Scientist: The target is a DUF6894 domain-containing protein from Sphingomonadales: MARYNIELRTESRVSETLQVEKADLTELRIEVARFVGDLLKDHANQIWIDEDWRVDVTDQTGLILYVMQITATNSAATAPLRR

The starting antibody Fv, numbered sequentially along each chain, is: VH: QVQLQQSGAELVKPGASVKLSCTPSGFSISRHDMQWVKQRPEQGLEWIGRIYTYFGEIKYDPKFQGKATITADTSSNTAYLQLSSLTSEDTAVYYCASHDIFVPGGTPLEYWGQGTTVTVSS VL: DIEMTQSPSSLGVSVGEKVTMSCKSSQNLYDSKRKKNLLAWYQQKPGQSPKLLIYWASTRESGVPDRFTGTGSGTDFTLTISSVKAEDLAVYYCQQSYTDPYTFGAGTKLELK

Backbone model:
Amino acid sequence: MARYNIELRTESRVSETLQVEKADLTELRIEVARFVGDLLKDHANQIWIDEDWRVDVTDQTGLILYVMQITATNSAATAPLRR
Amino acid sequence: QVQLQQSGAELVKPGASVKLSCTPSGFSISRHDMQWVKQRPEQGLEWIGRIYTYFGEIKYDPKFQGKATITADTSSNTAYLQLSSLTSEDTAVYYCASHDIFVPGGTPLEYWGQGTTVTVSS
Amino acid sequence: DIEMTQSPSSLGVSVGEKVTMSCKSSQNLYDSKRKKNLLAWYQQKPGQSPKLLIYWASTRESGVPDRFTGTGSGTDFTLTISSVKAEDLAVYYCQQSYTDPYTFGAGTKLELK
């Protein structure tokens, strides 16, 4: 078992750092993907306002192990709809 | 709209244990940082601890380690606070409260339950 | 643990008065990653649950009247009520969320003179 940190960043915010203990980094990566999917589901409007989400998974030394990014962008055709 | 529904009042004897529940409506507990706060009669607020159920992270104020056990059941969408070895010092109102984990960290408790009164009597 | 000190412990006021209360932390609450002071103010009326008024030291929660103003940074914070109404009579608590345990101040009770 080892400890890892999970942090969500957006253009305007950084979430609280979550600590997790896991033996299997492959399992952790899948759990992080599910976590991000649930956040996107619950905050679907926010990806269009705060358009770049980044989740970092680091070890105890701060070494980045996994990065997950989600980006949504209005084209020039819909830029005036942005709020 | 969003509500945190807590279990009813408890009258218990010293030395017993009690398990309090908190069931939100309008969101999943897996997407909130679920926290517990104690308030003794005519006293201030004391932070007990928190659970983030998605990754199983639990934190306690050291004063409550051994006294309080925080758990959750995502299938029933319910968070729990168990208090053990009850004494008169445990007579208080216990609140559950929550903060959406997507809101930037350090954001305070925007949702509060109605509180559960625990009375420890001999 | 971060110690939170509120003053005064109680305050007698008349309706319409300006009221100021203090909250001081034993440590700096400014988080450079979030660029915010991680300090909140709560109102608790008799027989009710606490209600969030202000977060990040100065941001009003939705639905909170603009007569409530939070100011301050670092270790020194202030809640101001510009013109007290009878419905504002309550105990006011500050809380830090910089690091666990997320400690509260002892509260400032606002009473009628």

Colleague: Every structure and binding outcome here is predicted rather than measured.

Scientist: What happens with heavy Y52S, Y54S and D100S together?

Colleague: The mutant is predicted to be strongly deleterious, so the start remains the baseline. Originally, heavy Y52 rests on target L18, heavy Y54 lies against target R34 and F35 and hydrogen-bonds to D38, and heavy D100 bonds to target H43. Serines probably cannot fill that space, but the mutant has no reliable pose to inspect.

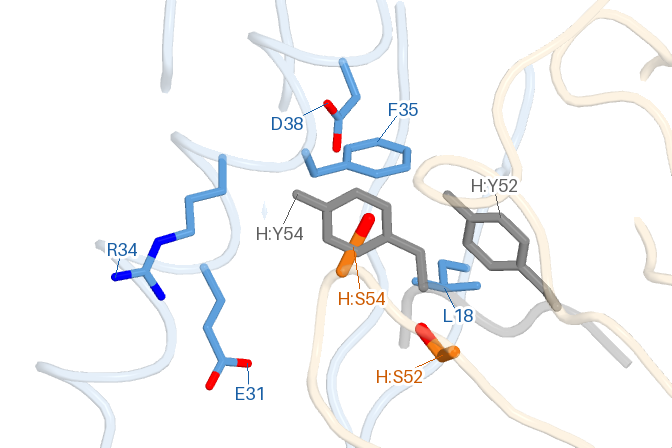
Heavy Y54S and Y52S, with old side chains gray and new ones orange, beside target L18, R34, F35 and D38 in blue. Throughout, dashed lines are the polar contacts of just the one model drawn; only those that persist from model to model count as bonds in the text.

Scientist: And heavy Y52F alone?

Colleague: That is predicted to be beneficial and becomes the baseline. The ring keeps target L18 and adds F35, suggesting that this greasy patch suits a ring without a hydroxyl. Target E16 loses its salt bridge to heavy R50 but gains a hydrogen bond from the heavy G106 backbone.

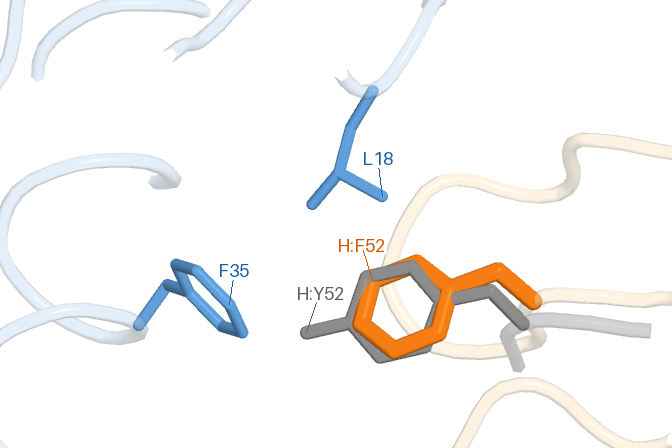
Heavy Y52F beside target L18 and F35.

Scientist: How about heavy F52V, Y54V and I101Y?

Colleague: The prediction is strongly deleterious. All three original residues touch target F35, and heavy I101 also meets target L18 and L39. Shrinking two rings while enlarging the isoleucine may spoil that fit, though the new pose is too uncertain to say.

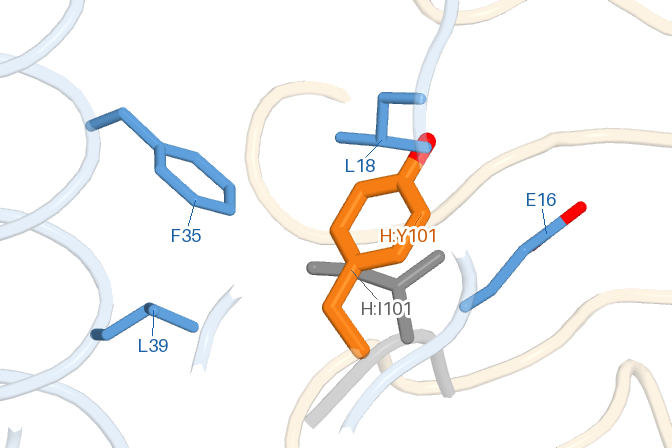
Heavy I101Y with target E16, L18, F35 and L39.

Scientist: What do heavy D33F, Y54W and E57D do?

Colleague: Together they are predicted to be beneficial, and all enter the baseline. Heavy F33 removes a negative charge beside target E16 and contacts both E16 and L18. Heavy W54 trades the tyrosine's hydrogen bonds for broader contact with target R34, F35 and D38. Heavy D57 keeps the bond to the target Q19 backbone and adds L18. Less repulsion and more packing could both contribute.

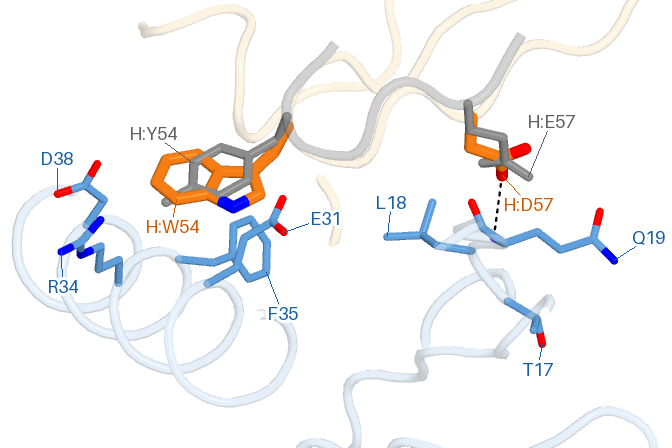
Heavy Y54W and E57D near target L18, Q19, R34, F35 and D38.

Scientist: What about heavy G106D?

Colleague: It is predicted to be neutral, so glycine stays. The backbone hydrogen bond to target E16 disappears, and the aspartate only grazes target S15 and E16. That bond appears dispensable.

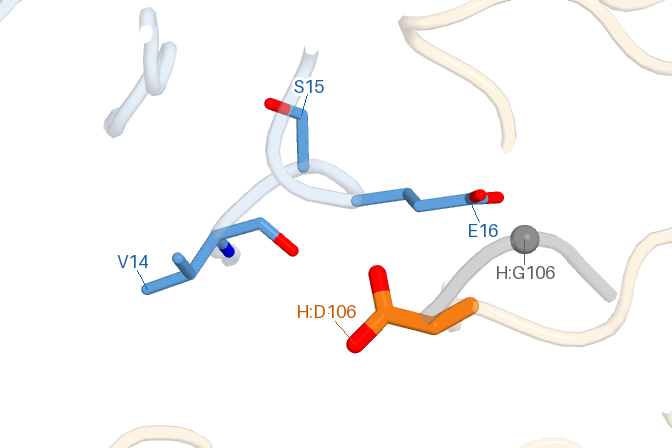
Heavy G106D near target V14, S15 and E16, with the old binder overlaid on the new pose.

Scientist: Suppose heavy F33D and W54Y come with heavy G106A?

Colleague: That combination is predicted to be strongly deleterious. Heavy D33 puts an acid back beside target E16, heavy Y54 gains backbone hydrogen bonds but loses packing against target R34 and D38, and heavy A106 makes no lasting contact. Repulsion and reduced packing are plausible causes.

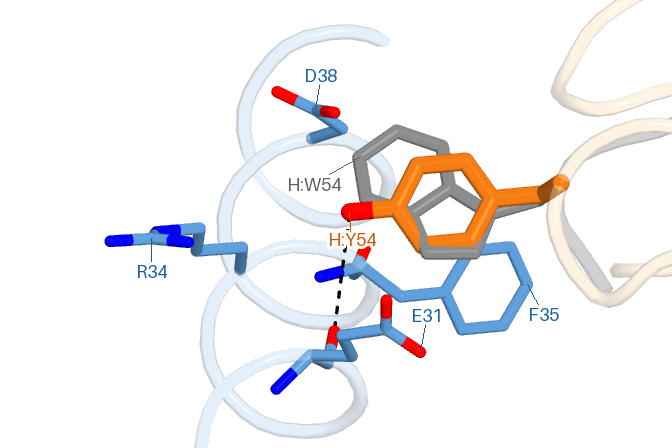
Heavy W54Y with target E31, R34, F35 and D38.

Scientist: How does light K33R fare?

Colleague: It comes out neutral in the prediction and is not kept. Arginine loses a contact with target V14, but like lysine it forms a salt bridge with target E7 while sitting near R9. Either positive side chain seems to serve.

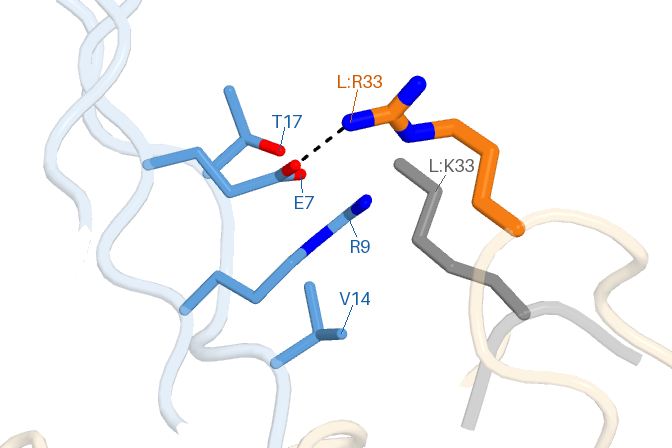
Light K33R beside target E7, R9 and V14.

Scientist: And heavy F52T and G105Y with light Y102G?

Colleague: This mutant is predicted to be deleterious. Heavy T52 keeps target L18 but loses F35, and light G102 gives up the hydrogen bond to target E16. Heavy Y105 adds a backbone bond to target V14 and leans on E16, apparently too little to compensate.

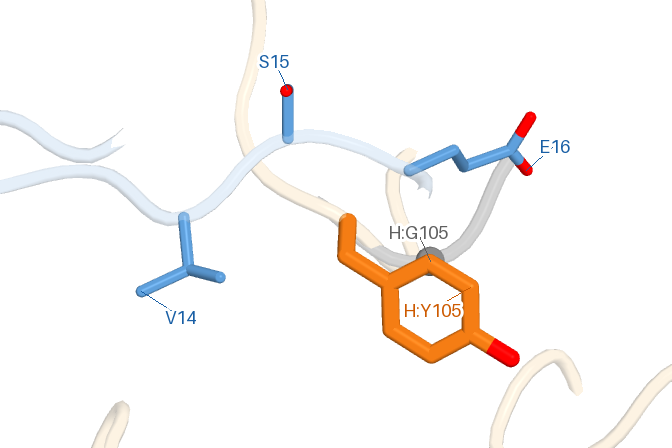
Heavy G105Y alongside target V14, S15 and E16.

Scientist: What does heavy F102L do?

Colleague: Its predicted effect is neutral, leaving the baseline alone. Leucine loses target T10 but retains L8, L39, H43, W53 and the backbone hydrogen bond to R13. This pocket seems to accept a hydrophobic side chain without a ring.

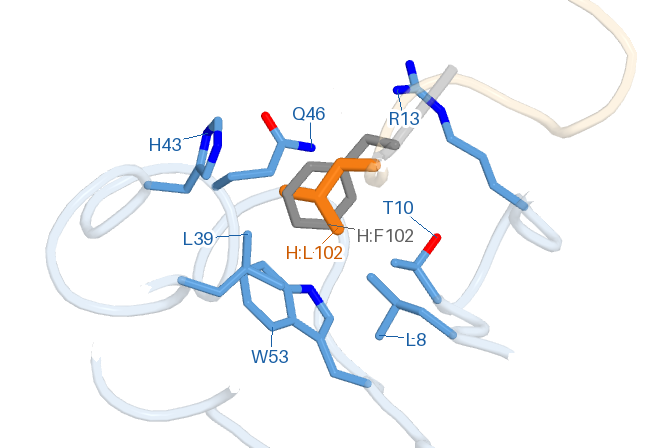
Heavy F102L among target L8, T10, L39, H43 and W53.

Scientist: What of heavy F55T, K59Q and G106D?

Colleague: They are predicted to be deleterious. Heavy F55 covers target I6, L18, V20, E31, V32 and F35, whereas threonine reaches only L18 and V20, with heavy W54 partly filling in. Target E16 also loses salt bridges to heavy K59 and R50 and acquires an acidic neighbor in heavy D106. Packing, charge or both may be responsible.

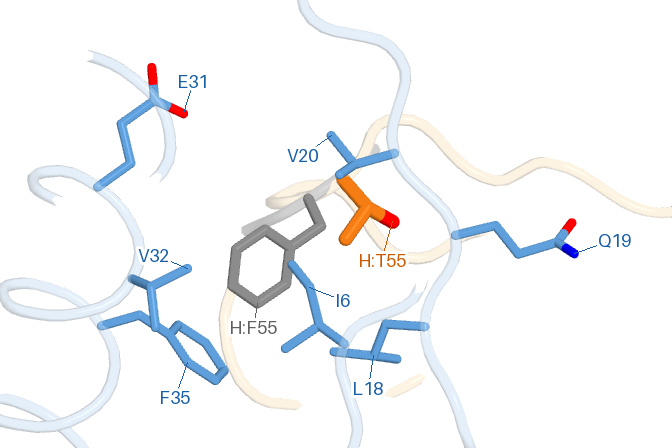
Heavy F55T with target I6, L18, V20, V32 and F35.

Scientist: How do heavy F33D, W54Y and D57Y compare?

Colleague: Against the baseline, they are predicted to be deleterious. Heavy Y57 still engages target Q19, and heavy Y54 hydrogen-bonds to target D38 and the F35 backbone, but covers less of the helix than tryptophan. Heavy D33 again faces target E16, so repulsion may contribute.

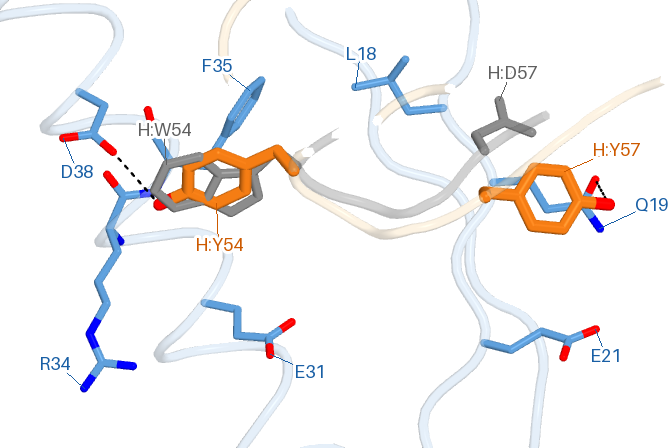
Heavy W54Y and D57Y near target Q19, R34, F35 and D38.

Scientist: And heavy S30F, R31D and F52V?

Colleague: The predicted result is deleterious. Heavy F30 reaches target F35, D38 and L39, where serine hardly made contact. However, heavy D31 forfeits salt bridges to target D38 and D42 and puts a like charge near D42, despite bonding to H43. Heavy V52 also loses target F35. These costs seem to outweigh the added ring.

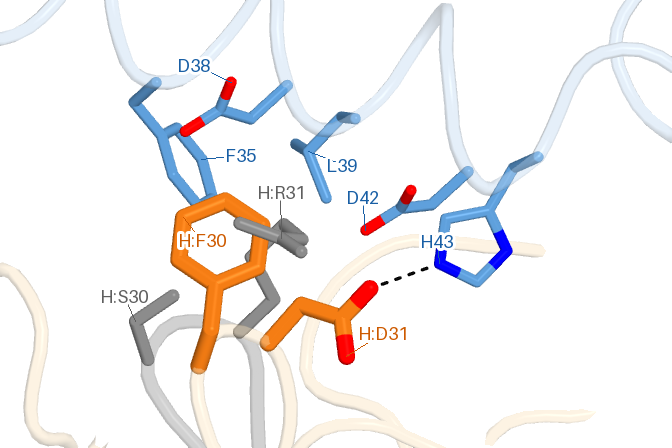
Heavy R31D and S30F beside target F35, D38, L39, D42 and H43.

Scientist: What happens with heavy F102W?

Colleague: Tryptophan is predicted to be neutral, so phenylalanine stays. The larger ring adds packing against target R13 and Q46 but loses L39. Taken with the leucine mutant, this suggests a pocket tolerant of different hydrophobic sizes.

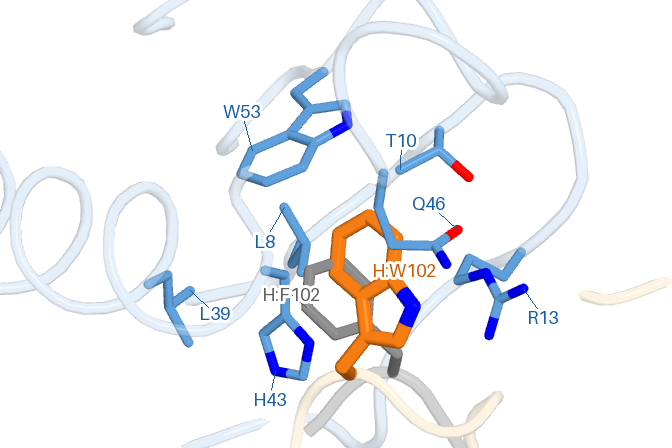
Heavy F102W among target R13, L39, H43, Q46 and W53.

Scientist: How about heavy F55N and V103G with light D100Y?

Colleague: These are predicted to be beneficial and form the new baseline. Heavy N55 leaves the hydrophobic patch and hydrogen-bonds to the target Q19 backbone, while heavy W54 moves from target R34 and D38 onto the vacated I6, L18 and V20. Light Y100 touches and hydrogen-bonds to target E16, and heavy G103 skims target R13 and V14; neither predecessor had a stable contact. No single mutation can take the credit.

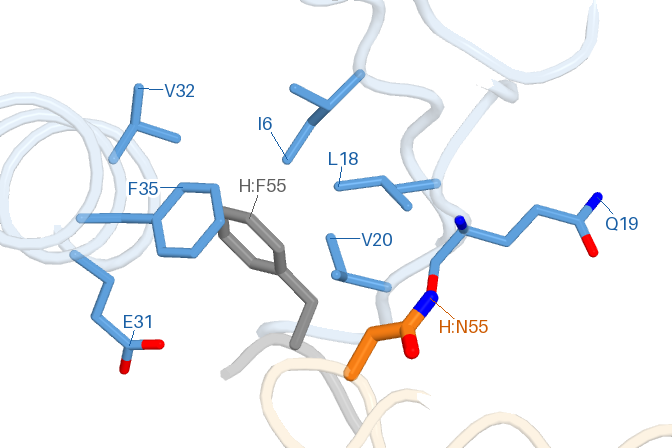
Heavy F55N with target I6, L18, Q19, V20 and F35.

Scientist: What follows from heavy F33D, F52Y and N55W?

Colleague: A strongly deleterious effect is predicted. Heavy D33 loses the ring's contact with target E16, and heavy Y52 engages E16 instead of target F35. Heavy W55 takes over the hydrophobic patch, heavy W54 returns to target R34 and D38, and the heavy R50 salt bridge disappears. Filling the patch apparently cannot offset the other changes.

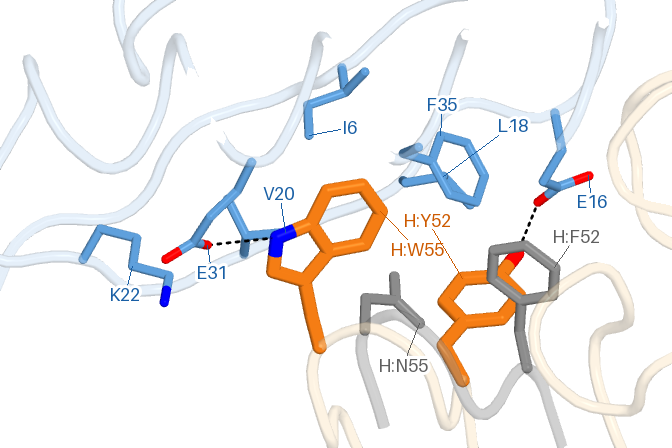
Heavy N55W and F52Y near target I6, E16, L18, V20 and F35.

Scientist: And heavy N55F, F102L and G106N?

Colleague: The set is predicted to be neutral and is not carried forward. Heavy F55 reclaims target I6, L18 and V20 from heavy W54, heavy L102 gains target L8 but loses T10 and the R13 bond, and heavy N106 newly touches target E16. It seems that a ring at either heavy 54 or 55 can cover the patch.

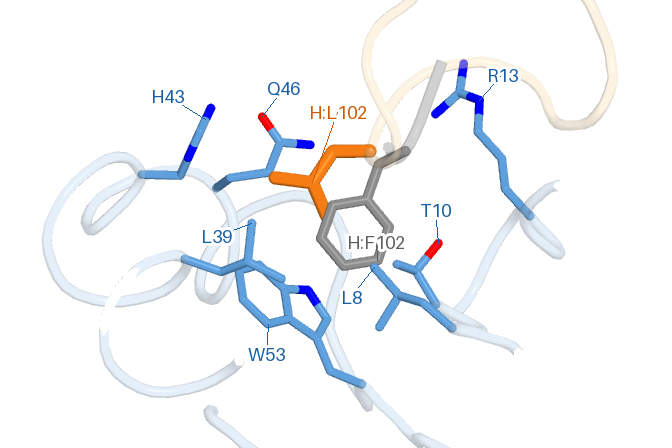
Heavy F102L beside target L8, T10, R13, L39 and W53.

Scientist: What about heavy R31F and F52L with light R34P?

Colleague: That mutant is predicted to be deleterious. Heavy F31 still touches target D38 and D42 but cannot form salt bridges, and heavy L52 loses target F35 and scarcely reaches L18. Light P34 stays against target V14 without arginine's hydrogen bonds to the V14 and S15 backbone. Any of these losses could matter.

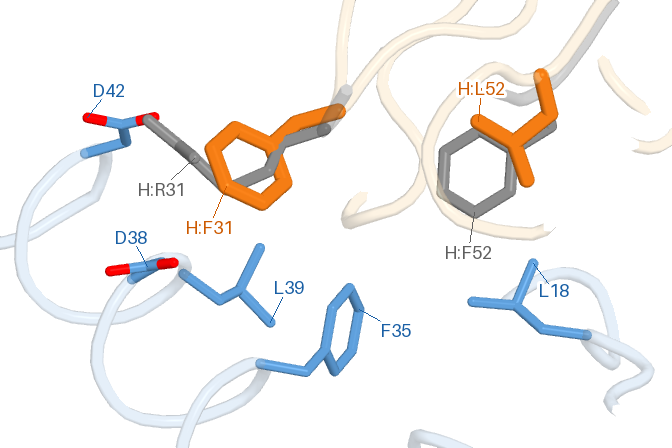
Heavy R31F and F52L with target L18, F35, D38 and D42.

Scientist: How do heavy S30V, R31K and R50K fare?

Colleague: They are predicted to be strongly deleterious. Heavy V30, like serine, only brushes target F35. Heavy K31 keeps the salt bridge to target D42 but loses the one to D38, along with the F35 contact. Heavy K50 still pairs with target E16, although light Y100 loses its hydrogen bond there. These modest changes do not fully explain so large a drop.

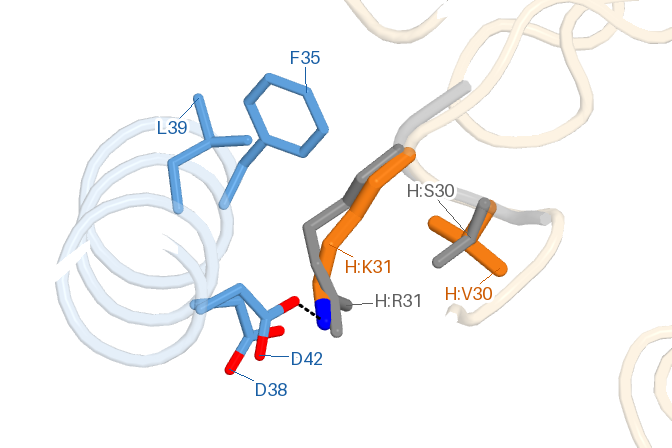
Heavy R31K and S30V near target F35, D38, L39 and D42.

Scientist: Which design is best overall?

Colleague: The one carrying heavy D33F, Y52F, Y54W, F55N, E57D and V103G with light D100Y. It is predicted to be far better than the start, with moderate confidence in its interface: VH: QVQLQQSGAELVKPGASVKLSCTPSGFSISRHFMQWVKQRPEQGLEWIGRIFTWNGDIKYDPKFQGKATITADTSSNTAYLQLSSLTSEDTAVYYCASHDIFGPGGTPLEYWGQGTTVTVSS VL: DIEMTQSPSSLGVSVGEKVTMSCKSSQNLYDSKRKKNLLAWYQQKPGQSPKLLIYWASTRESGVPDRFTGTGSGTDFTLTISSVKAEDLAVYYCQQSYTYPYTFGAGTKLELK

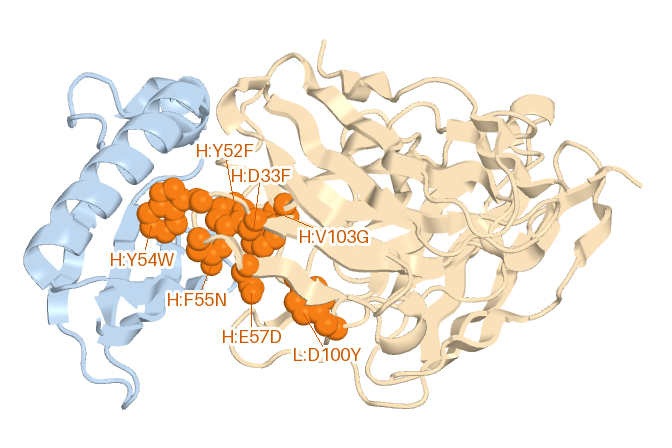
The final complex, with the target pale blue, the binder pale orange and side chains changed from the start as orange spheres.

Scientist: So what does this target want from a binder?

Colleague: The predictions favor hydrophobic cover over target L18, F35 and their neighbors, supplied by heavy F52, heavy I101 and a ring such as heavy W54. Heavy Y52F is the only gain traced to a single mutation. Against target L39, H43 and W53, heavy 102 accepts phenylalanine, leucine or tryptophan.

Around that core, they favor arginine at heavy 31 to pair with both target D38 and D42, and heavy F33, heavy R50 and light Y100 to surround target E16. The best model also has a positive residue at light 33 beside target E7, with light R34 and heavy N55 hydrogen-bonding to the target backbone.

They disfavor acids at heavy 31 and 33, smaller side chains at heavy 52, and swapping both heavy R31 and R50 for lysine, though each of those warnings rests on mutants with several changes.